User: The target is a bacterial DUF736 domain-containing protein, and the binder is an antibody Fv.

Target sequence: MTTIGIGTLYRNHDIIEGPVRTLLFQDRIRLVPNPHAAESPRAPDLLVYSGDDHEIGGAWACRREDRSVSYNVQIRDPHVSRPIHATLCQSTQDDDRFDLFWSH

Starting binder: VH: QVQLVQSGAEVKKPGASVKVSCKASGYDFTYSIINWMRQAPGQGLEWMGWIDAINGETKYADKFQGRVTFTLDTSISTAYMELSRLRSDDTAVYYCARPDFFKGTAFAYWGQGTLVTVSS VL: DVVMTQSPLSLPVTLGQPASISCRSSQSLVNSGGDNKLHWYLQKPGQSPQLLIYKASNRDSGVPDRFSGSGSGTDFTLKISRVEAEDVGVYYCMQTITSPLTFGQGTKLEIK

Predicted structure:
């Protein structure tokens, strides 16, 4: 299993945003609060929006042993045949920095 | 620092309406989700629903559906809760609160509360 | 609706002694990512509720370390290792796993 860094995002108030770059997907995304998170245990905690303000995915908080924050992220883009599955991890060096890692 | 400041206490007759304001400061209101709760005297807390500032979408608890309306004025970072056809059992302190989505949507910030008294 | 049941509802405690409050839910509060969506609040006399513990076991900023939360799934506990006068008030658990969001009945902590 290989993890590849595909973006560095920053918390800006109630959102996390920044550029994401892969061979087939290059956009500035925003992860925003999901008002429907309490509609189902399966609902994402955050919604993912493209630079064009289309909803393209979700993020699910992961339970952890330390204070750092982690999310499982799924991005669906019509120009990509399969969804991008990634992990968004809070930096140990900067509480407002989140690094996005692609994994398969 | 995040603050939620609510409008002052109100006294109303049965059948009237009340509109409570909740002014937010200390953060960007654009992505804010404001929840409303109430607490009857000597009783516990009851969730009424939420409004999402990004698009004005609302969710109302079934108990209040049809009587409550949440609105926003984003130009002044303010949320409103209007409750119509008031009854004496609507006498309560009404709270607005903002979840922190990094804390499992716990309500990390609360307004000071607004007492609404409904009496004939 | 998820029913949240607190125990005890009234809790007289001697200053300096430990206190423990139970919260039980009618359904699991674990989301798909493994987080327990259970939170604890204190409402001091005449004040708004304030967050103490989020996601079952995480103290909010500024909350003294004498407060601790534990549990998972349907059974949760709030503990105060040494009760102080400023701890007087009503303690609520709340779930955010499913709508409608629901609170426990409250536990009134008093100094005896």
């Amino acid at each position: 299993m290989t993890t590849i860094g595909i973006g560095t995002l920053y918390r800006n108030h109630d959102i996390i945003e920044g550029p994401v770059r892969t061979l087939l997907f290059q956009d500035r995304i925003r992860l925003v609060p999901n008002p429907h998170a309490a509609e189902s245990p399966r609902a994402p905690d955050l919604l993912v929006y493209s630079g064009d303000d289309h909803e393209i995915g979700g993020a699910w908080a992961c339970r952890r042993e330390d204070r750092s924050v982690s999310y499982n992220v799924q991005i669906r883009d019509p120009h990509v045949s399969r969804p991008i599955h990634a992990t968004l991890c809070q930096s140990t060096q900067d509480d407002d920095r989140f690094d996005l890692f692609w994994s398969h | 620092q995040v603050q939620l400041v609510q409008s002052g206490a109100e006294v109303k007759k049965p059948g009237a309406s009340v509109k409570v304001s909740c002014k937010a400061s200390g953060y960007d209101f654009t992505y804010s989700i404001i929840n409303w709760m109430r607490q009857a005297p000597g009783q516990g807390l009851e969730w009424m629903g939420w409004i999402d500032a990004i698009n004005g979408e609302t969710k109302y608890a079934d108990k209040f559906q049809g009587r409550v309306t949440f609105t926003l004025d984003t130009s002044i970072s303010t949320a409103y809760m209007e409750l119509s056809r008031l009854r004496s059992d609507d006498t309560a302190v009404y709270y607005c609160a903002r979840p922190d989505f990094f804390k499992g949507t716990a309500f990390a910030y609360w307004g000071q509360g607004t007492l609404v008294t409904v009496s004939s | 609706d998820v029913v949240m049941t607190q125990s005890p509802l009234s809790l007289p405690v001697t200053l300096g002694q430990p206190a423990s409050i139970s919260c039980r839910s009618s359904q699991s509060l674990v989301n798909s990512g493994g987080d327990n969506k259970l939170h604890w609040y204190l409402q001091k006399p005449g004040q708004s509720p304030q967050l103490l513990i989020y996601k079952a076991s995480n103290r909010d900023s500024g909350v003294p370390d004498r407060f601790s939360g534990s549990g998972s799934g349907t059974d949760f506990t709030l503990k105060i290792s040494r009760v102080e006068a400023e701890d007087v008030g009503v303690y609520y658990c709340m779930q955010t796993i499913t709508s409608p969001l629901t609170f426990g009945q409250g536990t009134k902590l008093e100094i005896k």

Where is the site?

Expert: It spans strands and loops, mainly target residues R11 to I16, R30 to L46 and W60 to R63. Binder residues carry H: for the heavy chain or L: for the light, target residues have no prefix, and numbering is sequential along each chain. Every structure and binding outcome here is computed rather than measured. The starting binder is our initial baseline.

User: Is the binder weaker or stronger with R to N at position H:98?

Expert: Weaker, by prediction. H:R98 in CDR-H3 forms a salt bridge with D14, which neutral asparagine cannot do. The mutant has no reliable modelled pose, so blaming the lost charge is an inference.

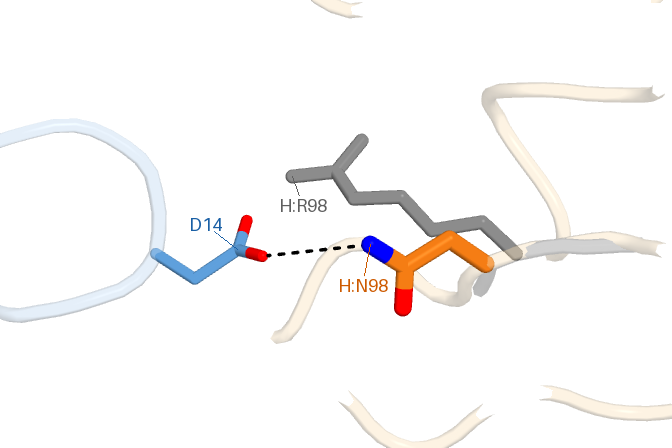
R to N at position H:98 beside D14, with the old side chain gray, the new one orange and target residues blue. Dashes in these pictures mark polar contacts in a single prediction; the discussion ignores those that don't recur across predictions.

User: Would Y to W at position H:31 make the binder better?

Expert: Probably not; it looks worse. H:Y31 in CDR-H1 rests against I15 and V32 and hydrogen-bonds to R30. Tryptophan is bulkier and lacks the hydroxyl, which may spoil that fit, though its placement is uncertain.

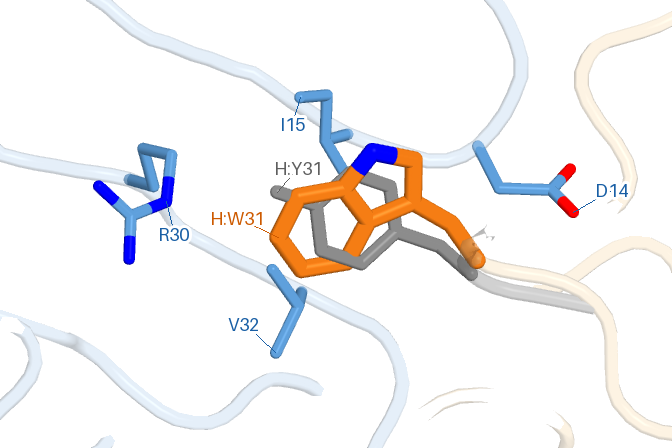
Y to W at position H:31, with I15, R30 and V32.

User: Is F to Y at position H:102 a downgrade from the baseline?

Expert: Yes, a predicted downgrade. H:F102 in CDR-H3 lies against R11 and I16. An added hydroxyl may be hard to accommodate there, but no dependable pose is available to confirm it.

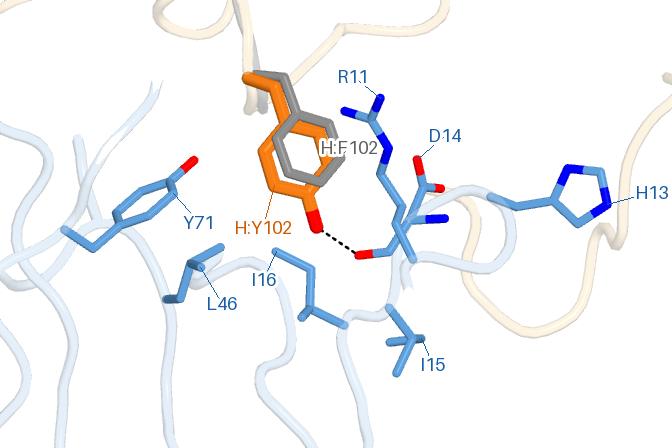
F to Y at position H:102, with R11, I16 and their neighbours.

User: Weaker or stronger with W to L at position H:50 plus F to L at position H:101?

Expert: Weaker, as modelled. H:W50 in CDR-H2 contacts P35 and H36 and hydrogen-bonds to the P35 backbone, while H:F101 in CDR-H3 meets P33. The leucines' contacts are unresolved, and this pair alone cannot assign blame.

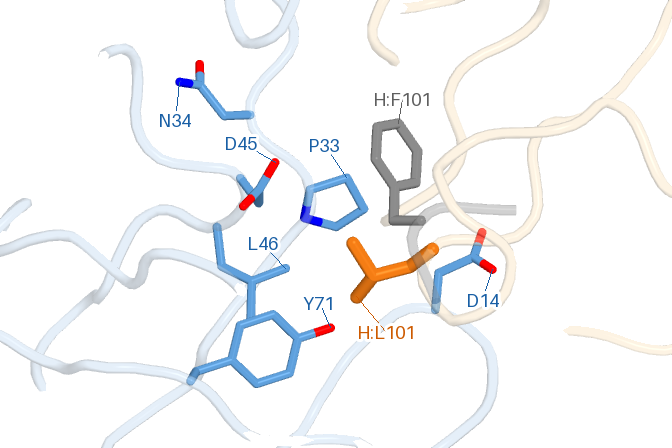
F to L at position H:101, with P33, N34, D45 and L46.

User: Would Y to K at position H:27 help?

Expert: Probably not; the prediction is worse. H:Y27 in CDR-H1 only grazes H13 and D14, and the mutant cannot be placed reliably. These contacts don't explain the loss.

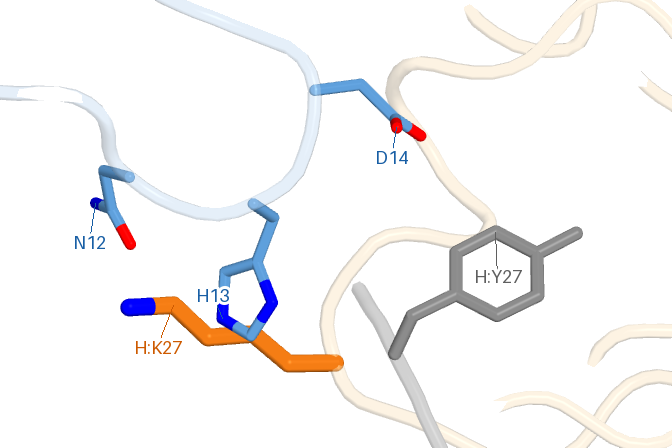
Y to K at position H:27, laid onto the baseline's pose near N12, H13 and D14.

User: Should E to A at position H:57 with T to M at position L:98 count as a downgrade?

Expert: Yes, a computed downgrade. H:E57 in CDR-H2 touches and hydrogen-bonds to H36, while L:T98 in CDR-L3 brushes A38 and E39. Alanine's side chain cannot keep that bond, but the new pose is uncertain and neither mutation is isolated.

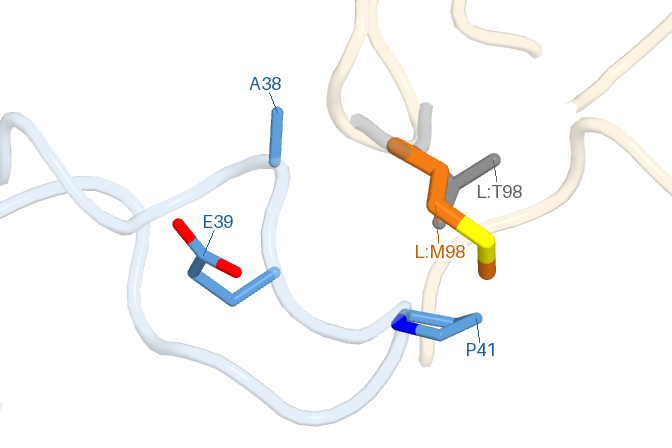
T to M at position L:98, with A38, E39 and P41.

User: Weaker or stronger with W to L at position H:50 alone?

Expert: Predicted weaker, so this mutation hurts even by itself. No trustworthy pose emerges, but leucine lacks both the broad ring that covers P35 and H36 and the ring NH that can bond to the P35 backbone.

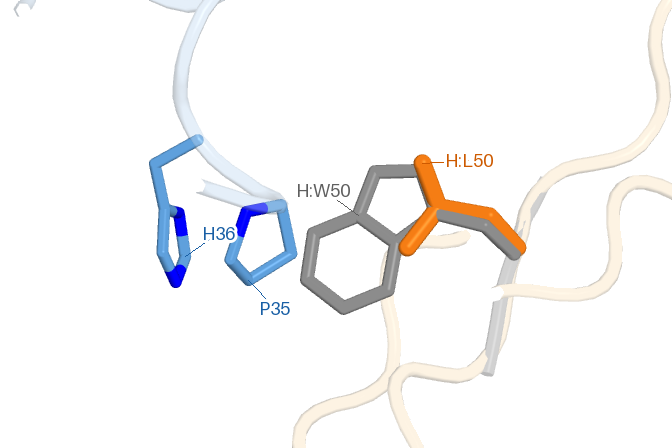
W to L at position H:50, laid onto the baseline's pose beside P35 and H36.

User: Would Y to F at position H:31 improve things?

Expert: Probably not; it looks worse, and its pose is unsettled. Phenylalanine keeps a ring for I15 and V32 but drops the hydroxyl. Together with the tryptophan result, this suggests that tyrosine's bond to R30 matters.

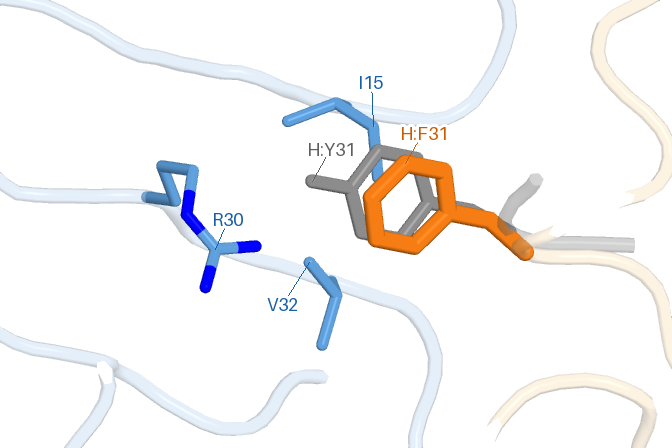
Y to F at position H:31, with I15, R30 and V32.

User: Is I to T at position H:33 a step down?

Expert: Yes, a predicted step down. H:I33 in CDR-H1 sits against P33 and P35. Smaller, more polar threonine probably suits those nonpolar rings less well, although its own contacts are unclear.

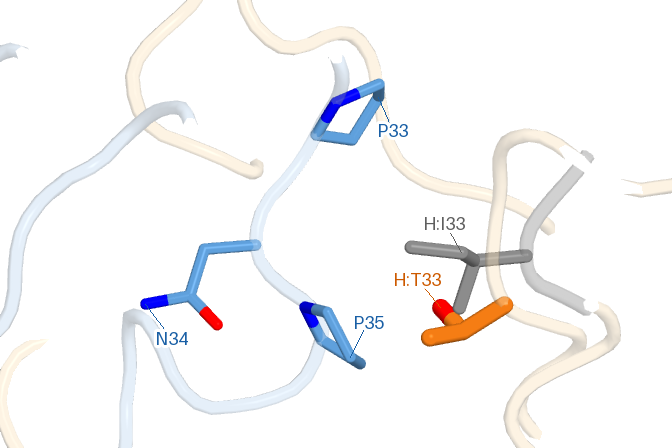
I to T at position H:33, with P33, N34 and P35.

User: Weaker or stronger with R to T at position H:98?

Expert: Expected to be weaker, with no reliable pose. Like asparagine, threonine is short and uncharged, which again points to the value of the salt bridge with D14.

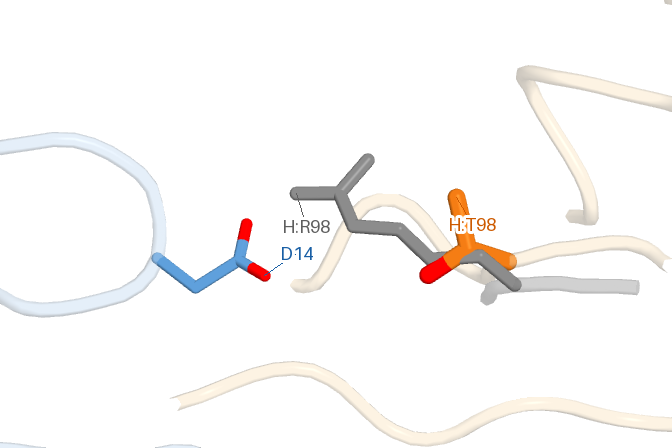
R to T at position H:98, with D14.

User: Would F to A at position H:101 make the binder better?

Expert: Probably, yes, and by a large predicted margin. Alanine still contacts P33, while in CDR-L1, L:N31 now meets P41 and L:S32 gains a hydrogen bond to the P41 backbone. Removing the bulky ring may let the whole Fv settle more closely. This mutant becomes the baseline.

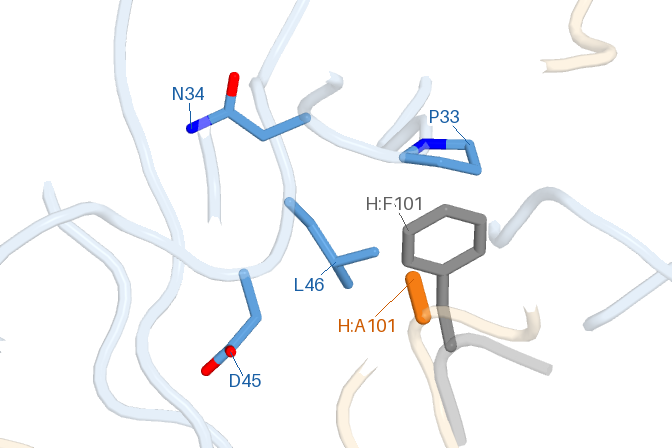
F to A at position H:101, with P33, N34, D45 and L46.

User: Is D to N at position L:35 a downgrade from that baseline?

Expert: No, a predicted upgrade. L:D35 in CDR-L1 hardly reaches A61 and R63, whereas asparagine hydrogen-bonds to the A61 backbone and leans on R63. Its amide can donate a hydrogen bond, which aspartate cannot, plausibly explaining the gain. The mutation is carried forward.

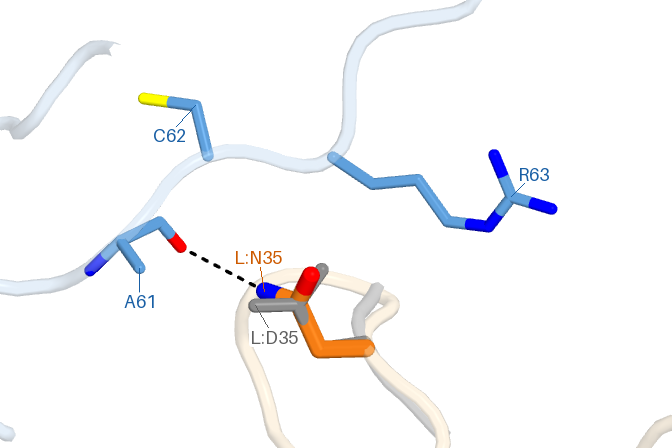
D to N at position L:35, with A61, C62 and R63.

User: Weaker or stronger with T to H at position H:105 plus T to L at position L:98?

Expert: Stronger, as computed. H:T105 in CDR-H3 only skims A37, while histidine rests against it and hydrogen-bonds to the D45 backbone. At L:98, faint contact with A38 and E39 gives way to packing against S40 and P41, and L:S99 gains contact with A38. The larger side chains seem to fill gaps, but their contributions cannot be separated. Both join the baseline.

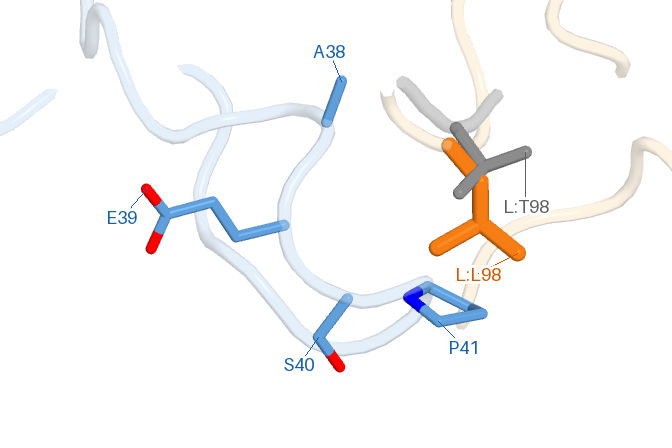
T to L at position L:98, with A38, E39, S40 and P41.

User: Would F to L at position H:102 help?

Expert: Probably not; it looks unchanged, so phenylalanine stays. In this baseline the ring contacts R11, D14, I16, L46 and Y71, and leucine keeps only R11. Meanwhile the H:G26 backbone bonds to H13 and H:H105 presses against D45, which may compensate.

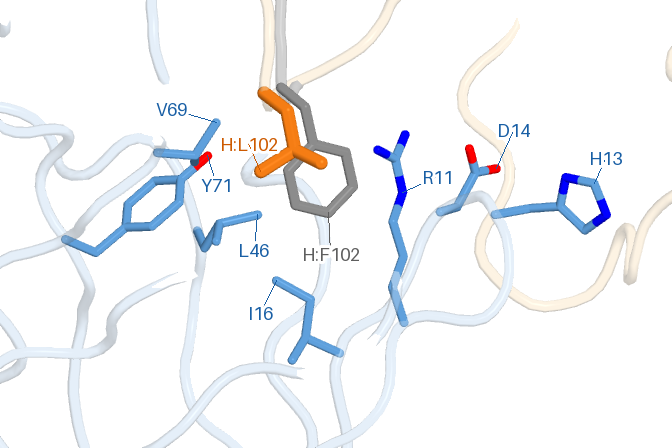
F to L at position H:102, with R11, D14, I16, L46 and Y71.

User: Should N to W at position L:31 be considered a downgrade?

Expert: Yes, by prediction. Asparagine contacts P41, whereas tryptophan spreads over P41, P44, D45, W60 and A61 and bonds to the P41 and A43 backbones. The H:G26 bond to H13 and H:H105 packing against D45 appear too. However, L:S32 loses its R42 contact and a bond to the P41 backbone, and L:N35 loses its bond to A61. The large ring seems to gain contacts at its neighbours' expense.

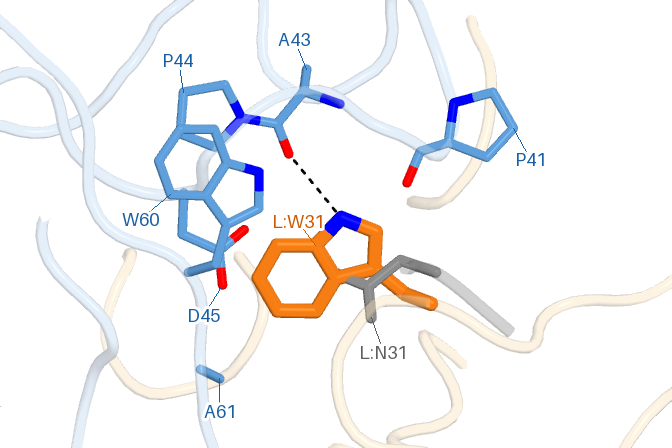
N to W at position L:31, with P41, A43, P44, D45, W60 and A61.

User: Weaker or stronger with N to Y at position L:35 plus L to Y at position L:98?

Expert: Modelled as weaker. L:Y35 lies along A61, C62 and R63, bonding to the backbone of C62 instead of A61. L:Y98 keeps P41 but loses S40. H:H105 trades its bond to the D45 backbone for packing and another hydrogen bond with that residue, and H:G26 bonds to H13. Either tyrosine could be too bulky, but the contacts don't settle it.

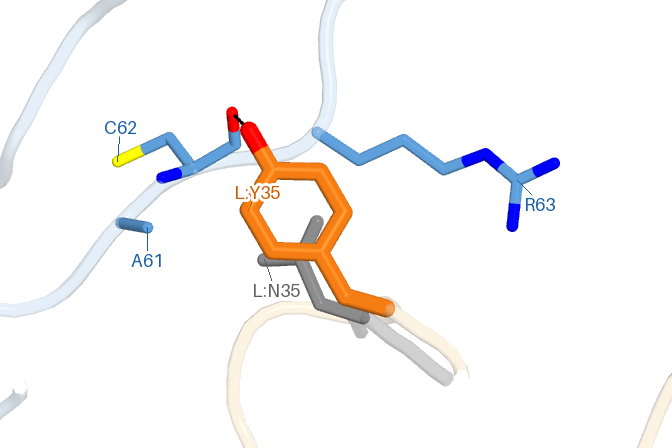
N to Y at position L:35, with A61, C62 and R63.

User: Would K to Q at position L:37 improve the binder?

Expert: Probably not; the prediction is about the same. L:K37 in CDR-L1 forms a salt bridge with D45, while glutamine makes no lasting target contact. L:L98 also loses P41. H:H105 again exchanges its backbone bond for other contacts with D45, perhaps offsetting the losses. Lysine stays.

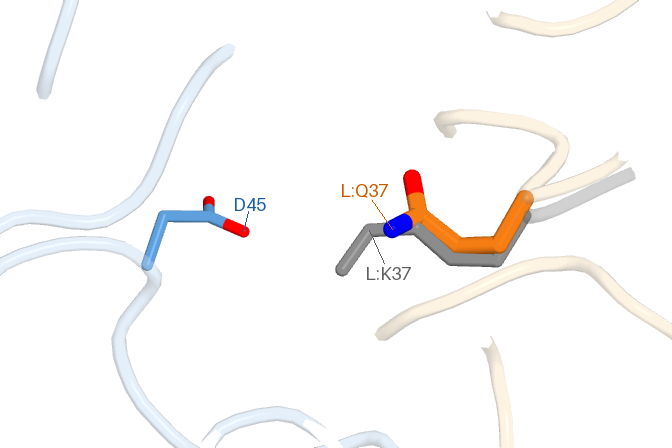
K to Q at position L:37, with D45.

User: Is S to Q at position L:57 a downgrade?

Expert: No, essentially a lateral move in the prediction. L:S57 in CDR-L2 has no consistent target contact and glutamine only just reaches R64, so the position appears peripheral. The baseline stands.

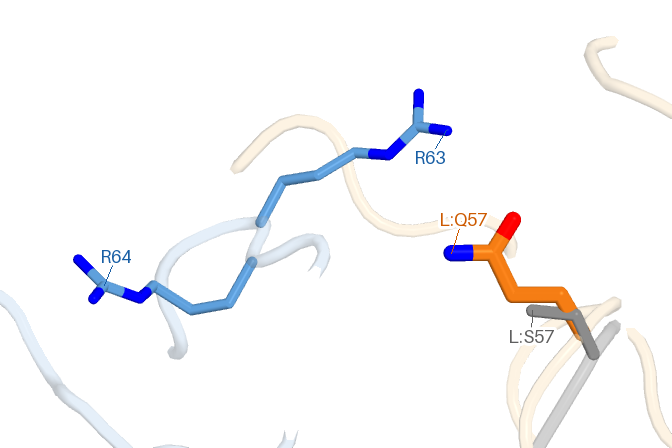
S to Q at position L:57, with R63 and R64.

User: Which design ranks best overall, and what does this target want?

Expert: The best combines H:A101, H:H105, L:N35 and L:L98. It is predicted to be far better than the start, with a confidently modelled interface.

Its sequence: VH: QVQLVQSGAEVKKPGASVKVSCKASGYDFTYSIINWMRQAPGQGLEWMGWIDAINGETKYADKFQGRVTFTLDTSISTAYMELSRLRSDDTAVYYCARPDAFKGHAFAYWGQGTLVTVSS VL: DVVMTQSPLSLPVTLGQPASISCRSSQSLVNSGGNNKLHWYLQKPGQSPQLLIYKASNRDSGVPDRFSGSGSGTDFTLKISRVEAEDVGVYYCMQTILSPLTFGQGTKLEIK

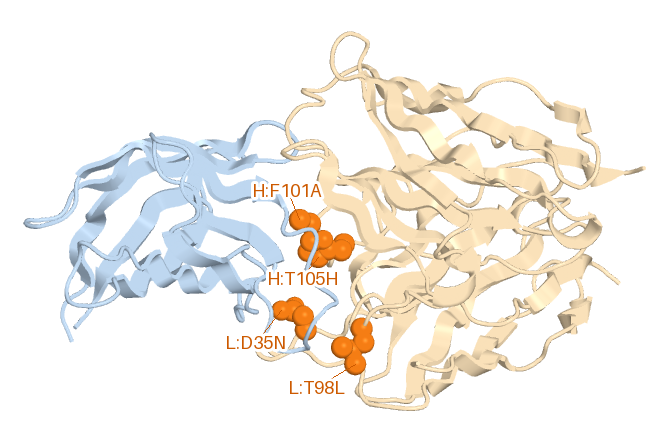
The whole final complex, with the target pale blue, the binder pale orange and side chains that differ from the start as orange spheres.

On the heavy chain, the predictions favor a positive H:R98 facing D14, a hydroxyl-bearing ring at H:31 for I15, V32 and R30, and hydrophobic H:I33 and H:W50 over the stretch from P33 to H36. They strongly prefer small alanine to phenylalanine at H:101. On the light chain, they favor an amide at L:35 that can bond to the A61 backbone. H:H105 near A37 and D45 and L:L98 against S40 and P41 are supported as a pair.

They also favor keeping H:Y27 and, less certainly, H:E57. Leucine at H:102 and glutamine at L:37 or L:57 are tolerated without gain. They disfavor tryptophan at H:31 or L:31, tyrosine at H:102 in the starting binder, and tyrosines at L:35 and L:98 together. This site appears to reward close fit and well-placed polar groups more than added aromatic bulk.